Mutating a nanobody against hydroxymyristoyl-ACP dehydratase

The surface this nanobody covers on hydroxymyristoyl-ACP dehydratase from Gammaproteobacteria consists mainly of a helix and a neighbouring loop. Each presents an acidic side chain among largely nonpolar ones.

Target sequence: MQTLIQSTIRHIGAGHPSLPGHFPGHPVVPGVVILDQVAAVAHAHGLGPVEALPQVKFLAPLGPETAFRVEIDPPGHGGRQAFRVLAADGEAPVTFCAGQLITTHDTADA

Starting nanobody: DVQLQESGGGLVQAGGSLRLSCAASGSISRFFILGWWRQAPGKEREFVARILGSGSIYLADSVKGRFTISIDSAENTLALQMNRLKPEDTAVYYCFASFTERYWGQGTQVTVSS

Modelled complex:
């Protein structure tokens, strides 16, 4: 039985190397860094490597030091898993990013 | 349309090195996922290494410390440096690029003799 994956609270530090190129004076976490977090959470919870992101929507800008969680649903039909990047508890109820991912399943099954 | 072409495969003695290269017809910077998979005879295709658009790198445990993945933005190529090769690394190696859709190269044979 698969359950919802929910990460611990995460943030992108103000010193993150991606921030100086995005945007001087108005730092916003680049979308690819947000998707990095989704891929890292998938890996940390035993999913295989992310192979594709069939759907991605960036719904609100994510700032440095802003607390968030990543949630990944169990696989639906076709093996796609919905994901979302949400403001953490105690923050305004914001969804920063949502979409679907596909992972490589472990091939060592016996 | 995206086309991926691998090069650099061949026959090498165990303990040797090879460098694989993958050229893309369009800019590789538009993909979130760039990587290498391999398939040995009679086995399913398996993950080797990937680099994300952010620069984040993940390697399969079986190749950590031996393989390095990199991007040459000026040449628009993805590379896999393979050191201390073992016979179990023998496979067809596929370049992989993805974001919403998955694109595969045609494969290059790597054969590691003992």
């Amino acid at each position: 039985m698969q359950t919802l994956i929910q990460s611990t609270i995460r943030h992108i530090g103000a010193g993150h190397p991606s921030l100086p190129g995005h945007f001087p004076g108005h730092p916003v976490v680049p979308g690819v860094v947000i998707l990095d977090q989704v891929a890292a959470v998938a890996h940390a919870h035993g999913l295989g490597p992310v192979e594709a992101l069939p759907q991605v929507k960036f719904l609100a800008p994510l700032g440095p030091e802003t607390a968030f969680r990543v949630e990944i649903d169990p696989p639906g039909h076709g093996g796609r898993q919905a994901f979302r990047v949400l403001a953490a508890d105690g923050e305004a109820p914001v969804t920063f990013c949502a979409g679907q991912l596909i992972t490589t399943h472990d091939t060592a099954d016996a | 349309d995206v086309q991926l072409q691998e090069s650099g495969g061949g026959l090498v003695q165990a303990g040797g090195s090879l460098r694989l290269s993958c050229a893309a017809s369009g800019s590789i910077s538009r993909f979130f996922i760039l990587g290498w998979w391999r398939q040995a005879p009679g086995k399913e295709r398996e993950f080797v290494a990937r680099i994300l658009g952010s620069g984040s790198i993940y390697l399969a445990d079986s190749v950590k410390g031996r393989f390095t993945i990199s991007i040459d933005s000026a040449e628009n190529t993805l590379a896999l440096q393979m050191n201390r090769l073992k016979p179990e690394d023998t496979a067809v190696y596929y370049c992989f690029a993805s974001f919403t859709e998955r694109y595969w190269g045609q494969g290059t044979q790597v054969t590691v003799s003992s």

Residues are numbered sequentially along each chain, without an antibody numbering scheme, and every mutation is in the binder. All structures and binding outcomes here are computed, and would need experiments to confirm them.

1. The binder's CDR3 residue Arg102 forms a salt bridge with target Glu51 and rests against Ala52. Is it true that asparagine in place of Arg102 weakens binding? True, predicted binding is far weaker. No reliable pose emerges, plausibly because a short, neutral amide cannot replace the charge pair. The starting design remains the running best.

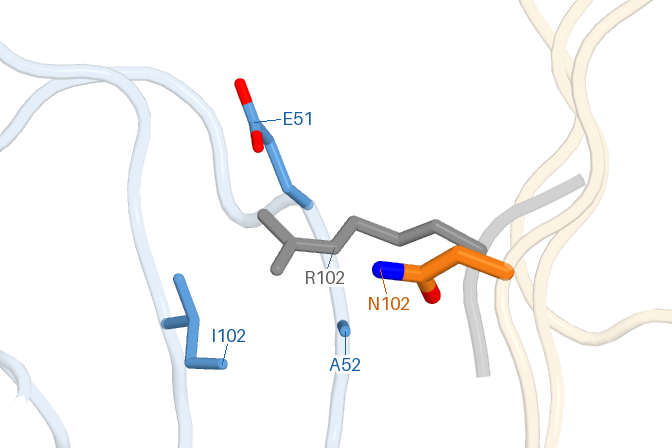
Asparagine (orange) in place of Arg102 (gray), laid onto the earlier pose, with target Glu51, Ala52 and Ile102 in blue. These views use one predicted model apiece and draw its polar contacts as dashes; the text counts only contacts that most of the models share.

2. Leu52 in CDR2 lies against target Asp36. What happens with arginine in place of Leu52? Predicted binding stays about level. The arginine forms a salt bridge with target Asp36 and touches Ala39, while binder Arg50 meets target Pro49. Binder Phe47 and Tyr58 lose their contacts, however, which may cancel the benefit. The mutation is not kept.

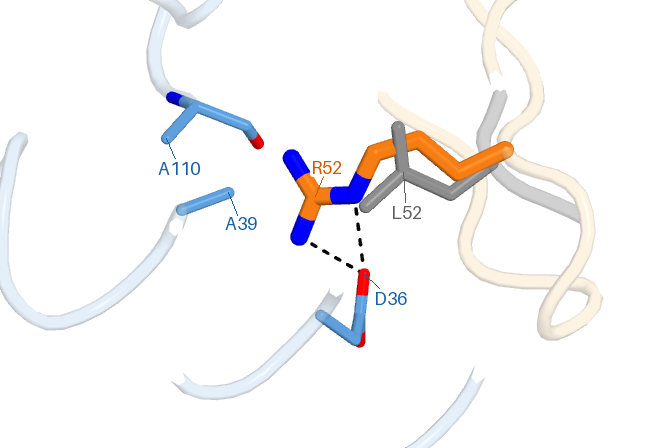
Arginine in place of Leu52, with target Asp36 and Ala39.

3. Ser54 in CDR2 hydrogen-bonds to target Asp36, and Thr100 in CDR3 touches target Pro54. Is threonine in place of Ser54, with serine in place of Thr100, a gain, a loss or neutral? A predicted gain, and the new running best. Thr54 keeps the bond and adds packing against target Val32 and Val33, while Ser100 only grazes the loop. Threonine's extra methyl group may suit those valines, though neither mutation is tested alone.

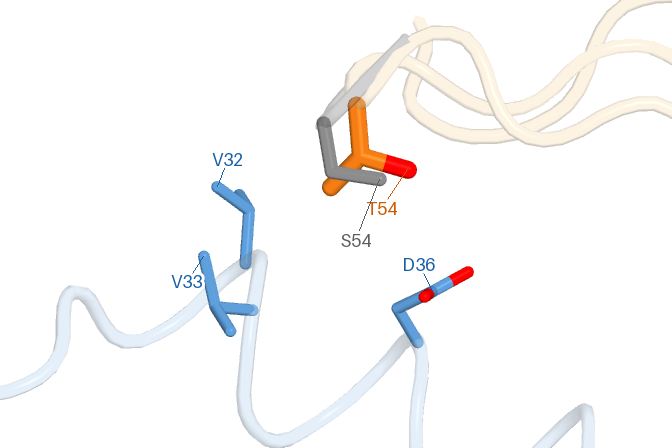
Threonine in place of Ser54, with target Val32, Val33 and Asp36.

4. Ser56 in CDR2 hydrogen-bonds to target Asp36, and Ser100 skims the target loop. Is glycine in place of Ser56, with glutamate in place of Ser100, favourable or unfavourable? Unfavourable, by prediction. Gly56 makes no lasting contact, while Glu100 leans on target Pro54. The cost could come from the lost bond or from bringing negative charge to an acidic site.

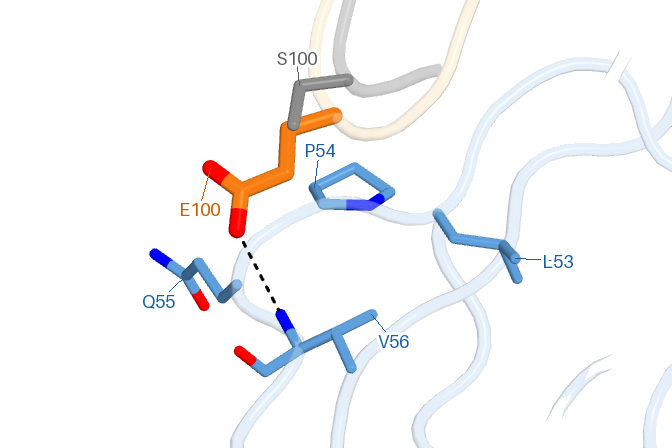
Glutamate in place of Ser100, with target Leu53, Pro54, Gln55 and Val56.

5. Thr54 touches target Val32 and Val33 and hydrogen-bonds to Asp36. What is the impact of asparagine in place of Thr54? Negative, the prediction says. Asn54 only brushes the valines and loses the bond. Its amide seems a poor substitute for threonine, which offers a hydroxyl to the acid and a methyl to the nonpolar neighbours.

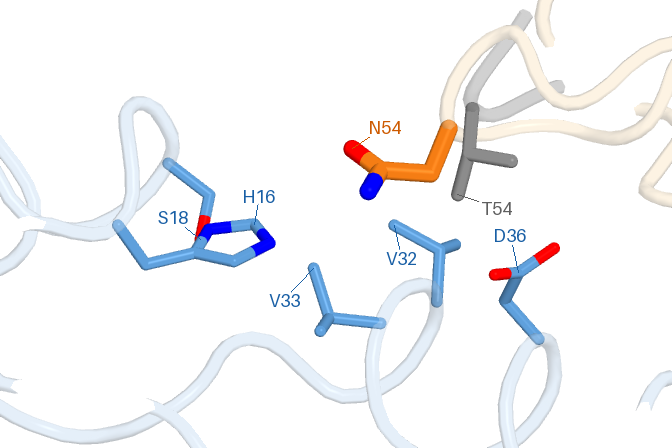
Asparagine in place of Thr54, with target Val32, Val33 and Asp36.

6. Thr54 spans target Val32, Val33 and Asp36, while Ser100 lightly meets the loop. Does asparagine in place of Thr54, with valine in place of Ser100, make a stronger or a weaker binder? A far weaker one, as modelled. Asn54 touches target Val33 and Asp36 without a hydrogen bond, and Val100 meets target Pro54. Since asparagine alone costs less, valine probably adds to the damage.

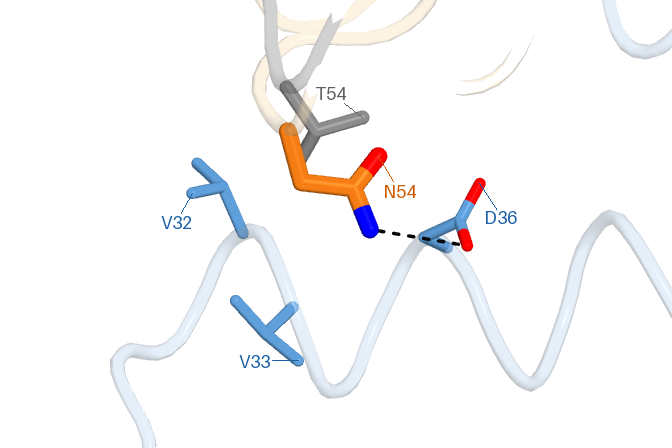
Asparagine in place of Thr54, beside target Val32, Val33 and Asp36.

7. Tyr58 in CDR2 packs against and hydrogen-bonds to target His43, and Ser98 in CDR3 bonds to the backbone of target Glu51. Is it true that leucine in place of Tyr58, with threonine in place of Ser98, strengthens binding? False, predicted binding is much weaker, with no dependable pose. Leucine lacks tyrosine's ring and hydroxyl, and threonine may crowd the backbone bond, so either could be responsible.

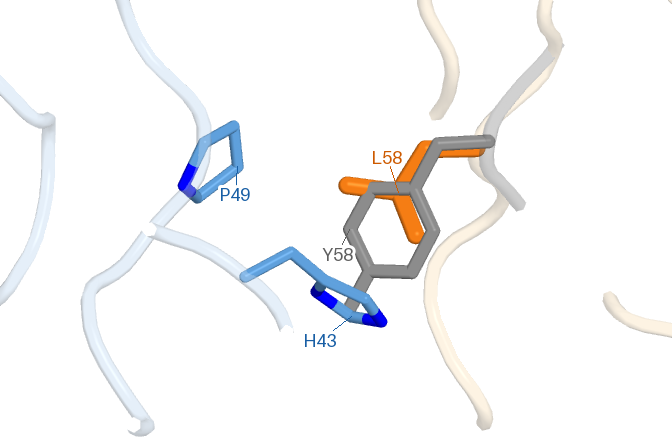
Leucine in place of Tyr58, with target His43 and Pro49.

8. Thr54 bonds to target Asp36, and Arg102 pairs with target Glu51 while touching Ala52 and Ile102. What happens with lysine in place of Thr54 and glutamate in place of Arg102? Predicted binding falls sharply, and the nanobody cannot be placed with confidence. Glutamate would be expected to repel target Glu51, and lysine may be too long for threonine's niche.

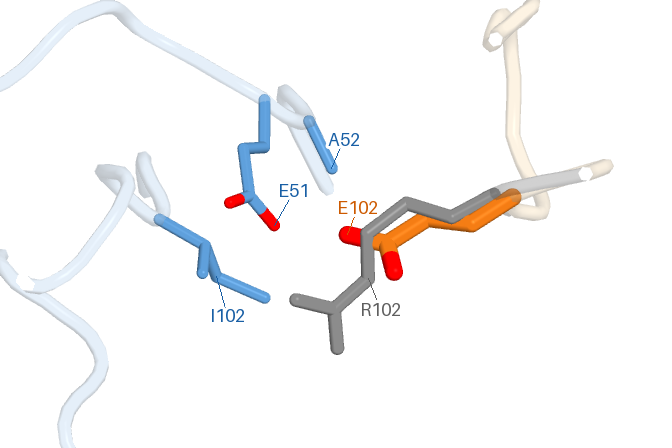
Glutamate in place of Arg102, laid onto the earlier pose, with target Glu51, Ala52 and Ile102.

9. Leu52 rests on target Asp36, and Tyr58 engages target His43. Is tyrosine in place of Leu52, with asparagine in place of Tyr58, a gain, a loss or neutral? A computed loss. Tyr52 hydrogen-bonds to the backbone of target Val50, but Asn58 only grazes target Pro49, where binder Arg50 gains contact and Phe47 loses it. Giving up target His43 may outweigh the new bond.

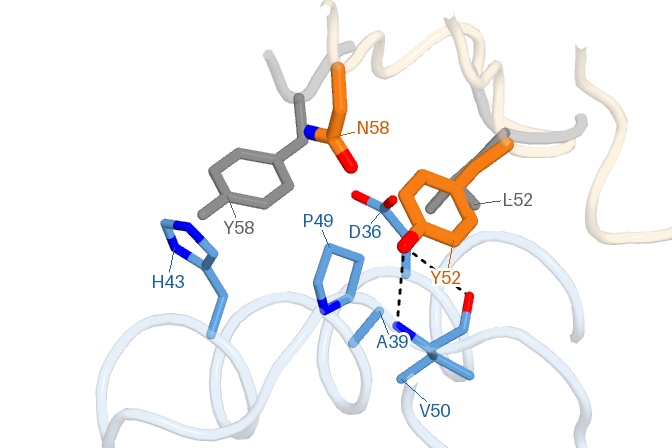
Tyrosine in place of Leu52 and asparagine in place of Tyr58, with target Asp36, His43, Pro49 and Val50.

10. Gly53 in CDR2 has no consistent target contact, and Ser56 bonds to target Asp36. Is alanine in place of Gly53, with threonine in place of Ser56, favourable or unfavourable? Favourable in the prediction, and this design becomes the running best. Ala53 reaches target Val32, and Thr56 preserves the bond. Extra nonpolar packing or a stiffer CDR2 could explain the gain, but the two contributions cannot be separated.

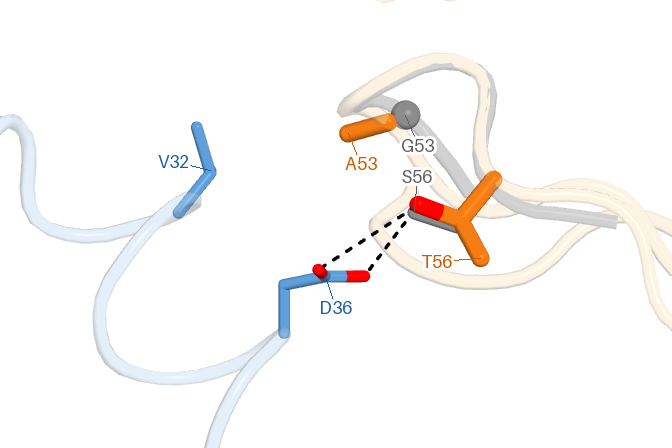
Alanine in place of Gly53 and threonine in place of Ser56, with target Val32 and Asp36.

11. Leu52 now just brushes target Asp36 and Ala39, while Thr56 bonds to that aspartate. What is the impact of asparagine in place of Leu52 and lysine in place of Thr56? Strongly negative, as computed. Asn52 gains a hydrogen bond to target Asp36, but Lys56 lies against it with no bond or salt bridge. An opposite charge may be worth less here than a well-placed hydroxyl, though asparagine could share the blame.

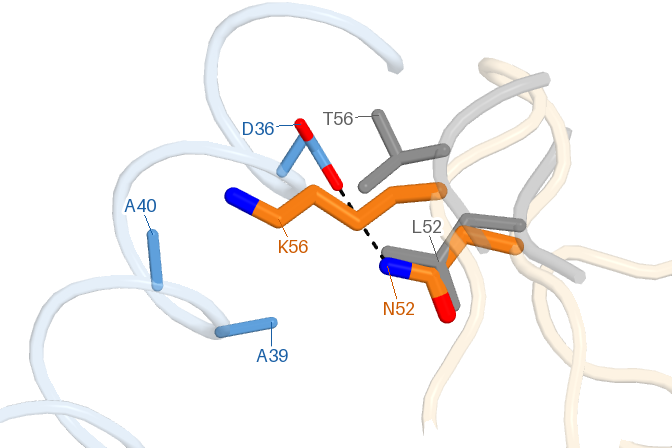
Asparagine in place of Leu52 and lysine in place of Thr56, with target Asp36, Ala39 and Ala40.

12. Phe32 in CDR1 covers target Val32, Leu35 and Leu53. Phe99 in CDR3 shares those leucines and makes a backbone hydrogen bond with target Leu53. Does glycine in place of Phe32, with threonine in place of Phe99, give a stronger or a weaker binder? A far weaker one is predicted, with no trustworthy pose. Removing both rings probably strips away the hydrophobic centre of the interface.

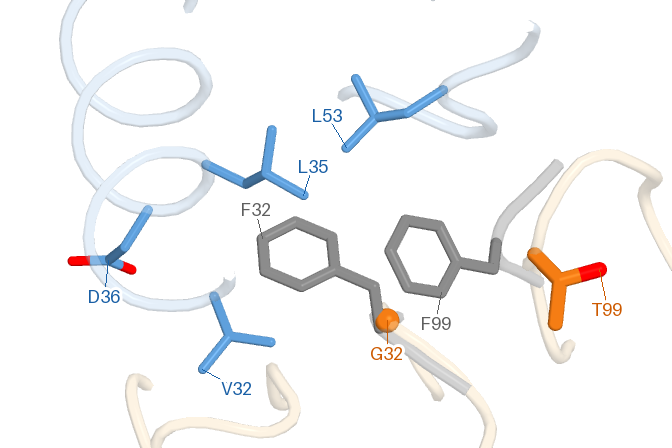
Glycine in place of Phe32 and threonine in place of Phe99, laid onto the earlier pose, with target Val32, Leu35 and Leu53.

13. Phe96 in CDR3 lies against target Glu51, and Ser100 skims target Ala52 through Gln55. Is it true that tyrosine in place of Phe96, with threonine in place of Ser100, weakens binding? True, modelled binding is weaker. Tyr96 scarcely reaches the glutamate, although Thr100 meets target Pro54 and binder Trp37 meets target Thr104. The added hydroxyl may displace the ring, or the larger side chain at 100 may fit less well.

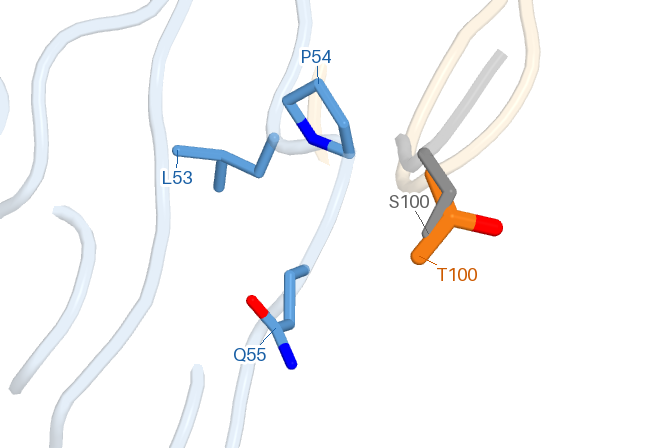
Threonine in place of Ser100, with target Leu53, Pro54 and Gln55.

14. Thr54 sits on target Val32, Val33 and Asp36, and Phe99 on target Leu35 and Leu53. What happens with methionine in place of Thr54 and histidine in place of Phe99? Computed binding drops steeply, leaving the pose uncertain. Methionine has no hydroxyl for the aspartate, and histidine brings a polar ring to the leucines, so both may contribute.

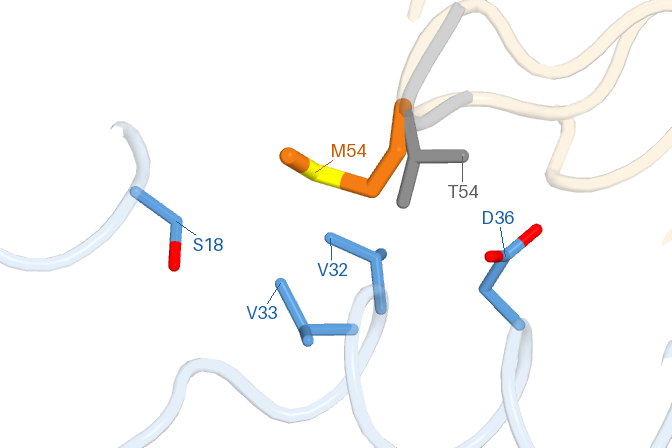
Methionine in place of Thr54, with target Ser18, Val32, Val33 and Asp36.

15. Phe99 contacts target Leu35 and Leu53 and bonds to the latter's backbone. Is methionine in place of Phe99 a gain, a loss or neutral? A predicted loss. The backbone bond survives, but packing against the leucines disappears, and binder Ala53 leaves target Val32. Being hydrophobic seems insufficient here, as a flexible chain does not reproduce the broad face of a ring.

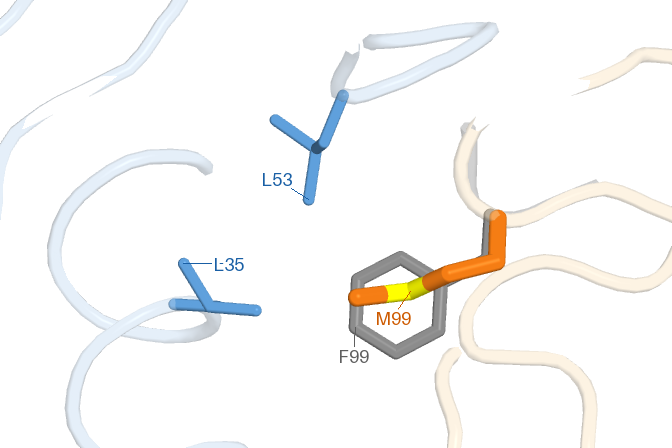
Methionine in place of Phe99, with target Leu35 and Leu53.

16. Phe32 nestles among target Val32, Leu35 and Leu53, while Ser100 grazes the loop. Is tyrosine in place of Phe32, with glycine in place of Ser100, favourable or unfavourable? Very unfavourable, by prediction, and no convincing pose is found. Burying a hydroxyl among nonpolar residues may be costly, and glycine may also loosen CDR3.

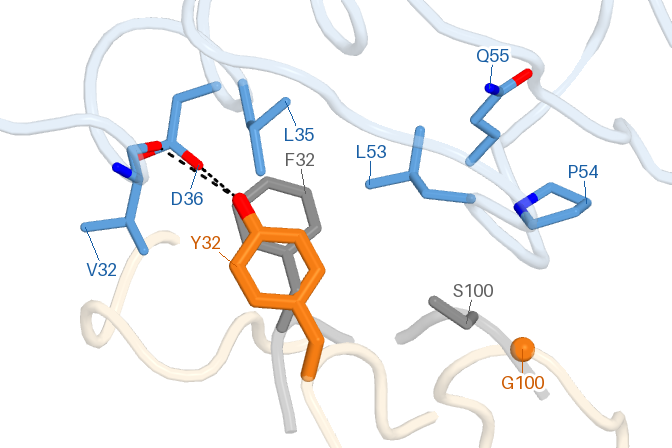
Tyrosine in place of Phe32 and glycine in place of Ser100, with target Val32, Leu35, Leu53 and Pro54.

17. Ile33 in CDR1 presses against target Val50 and Glu51, and Leu52 hardly reaches target Asp36 and Ala39. What is the impact of alanine in place of Ile33 and isoleucine in place of Leu52? Strongly negative, as modelled. Ala33 loses steady contact, and binder Phe32 leaves target Val32. Binder Ile52, Trp37 and Ser100 settle against target Asp36, Thr104 and Pro54 respectively, but these contacts may not offset a gap at position 33.

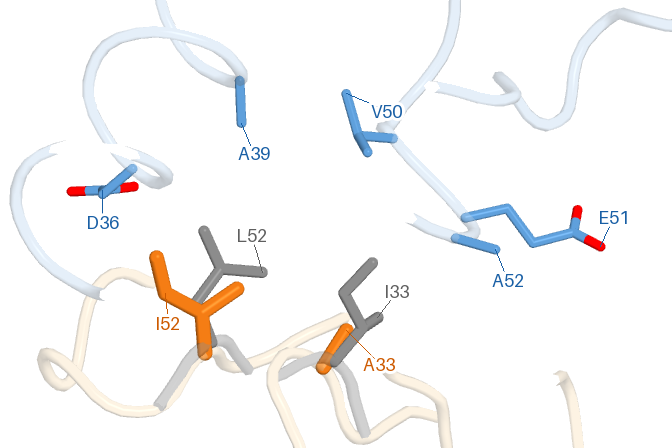
Alanine in place of Ile33 and isoleucine in place of Leu52, with target Asp36, Ala39, Val50 and Glu51.

18. Arg50 in CDR2 touches target Pro49 and hydrogen-bonds to the backbone of target Val50. Does phenylalanine in place of Arg50 make a stronger or a weaker binder? A stronger one is predicted, and it becomes the running best. Phe50 packs against target Pro49, Glu51 and Thr104. The binder's framework residues Trp37 and Phe47 also reach that threonine, and Tyr58 reaches the proline. This broader packing appears to outweigh the lost bond.

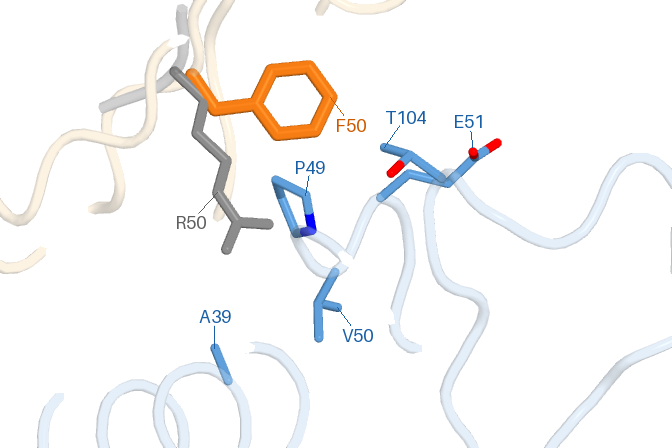
Phenylalanine in place of Arg50, with target Pro49, Val50, Glu51 and Thr104.

19. Phe50 covers target Pro49, Glu51 and Thr104, while Leu52 brushes target Asp36 and Ala39. Is it true that histidine in place of Phe50, with alanine in place of Leu52, weakens binding? True, computed binding is weaker. His50 keeps only the proline and adds a bond to target Val50's backbone, while Ala52 grazes target Asp36. Binder Arg102 gains target Ile102, but Phe47 and Tyr58 lose their recently added contacts. A looser aromatic cluster may be the cause, though alanine could contribute.

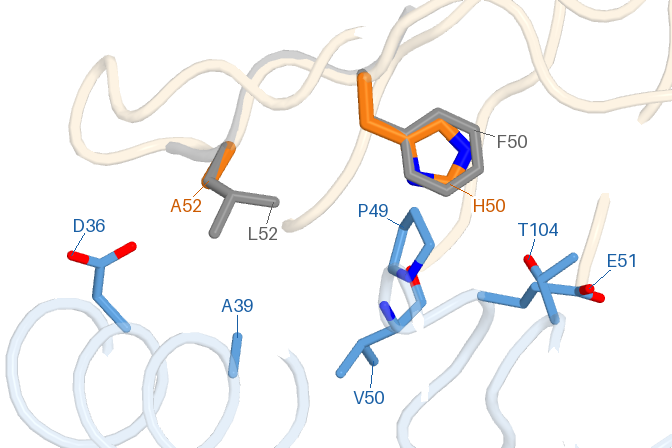
Histidine in place of Phe50 and alanine in place of Leu52, with target Asp36, Pro49, Val50, Glu51 and Thr104.

The best overall is design 18, predicted to bind far better than the starting nanobody and with a confidently modelled interface. It carries Thr54 and Ser100 from design 3, Ala53 and Thr56 from design 10, and its own Phe50.

Final sequence: DVQLQESGGGLVQAGGSLRLSCAASGSISRFFILGWWRQAPGKEREFVAFILATGTIYLADSVKGRFTISIDSAENTLALQMNRLKPEDTAVYYCFASFSERYWGQGTQVTVSS

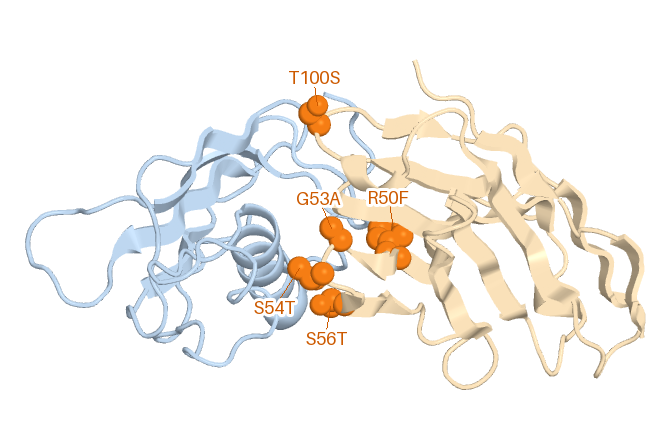
The whole final complex, with the target in pale blue, the binder in pale orange and the side chains that differ from the start as orange spheres.

What does this target want from a binder? The predictions favour phenylalanines at binder positions 32 and 99 to cover target Leu35 and Leu53, and another at 50, joining Trp37, Phe47 and Tyr58 around target Pro49 and Thr104. Along the helix, they favour compact side chains, with binder Thr54 and Thr56 offering hydroxyls to target Asp36 and Ala53 meeting target Val32, while Tyr58 covers target His43. Around target Glu51, they favour keeping the binder's Arg102 salt bridge, the Ser98 hydrogen bond and the packing of Ile33 and Phe96. Serine appears to suit binder position 100, although it is never changed alone.

The predictions argue against removing the charge at binder position 102, replacing the ring at 99 or putting asparagine at 54. On the less certain evidence of paired mutations, they also discourage more polar rings at the phenylalanine positions, long side chains at 54 or 56, and a small one at 33. No design with a new salt bridge or hydrogen bond from position 52 improves predicted binding, so an added polar contact is best weighed against what the rest of the interface gives up.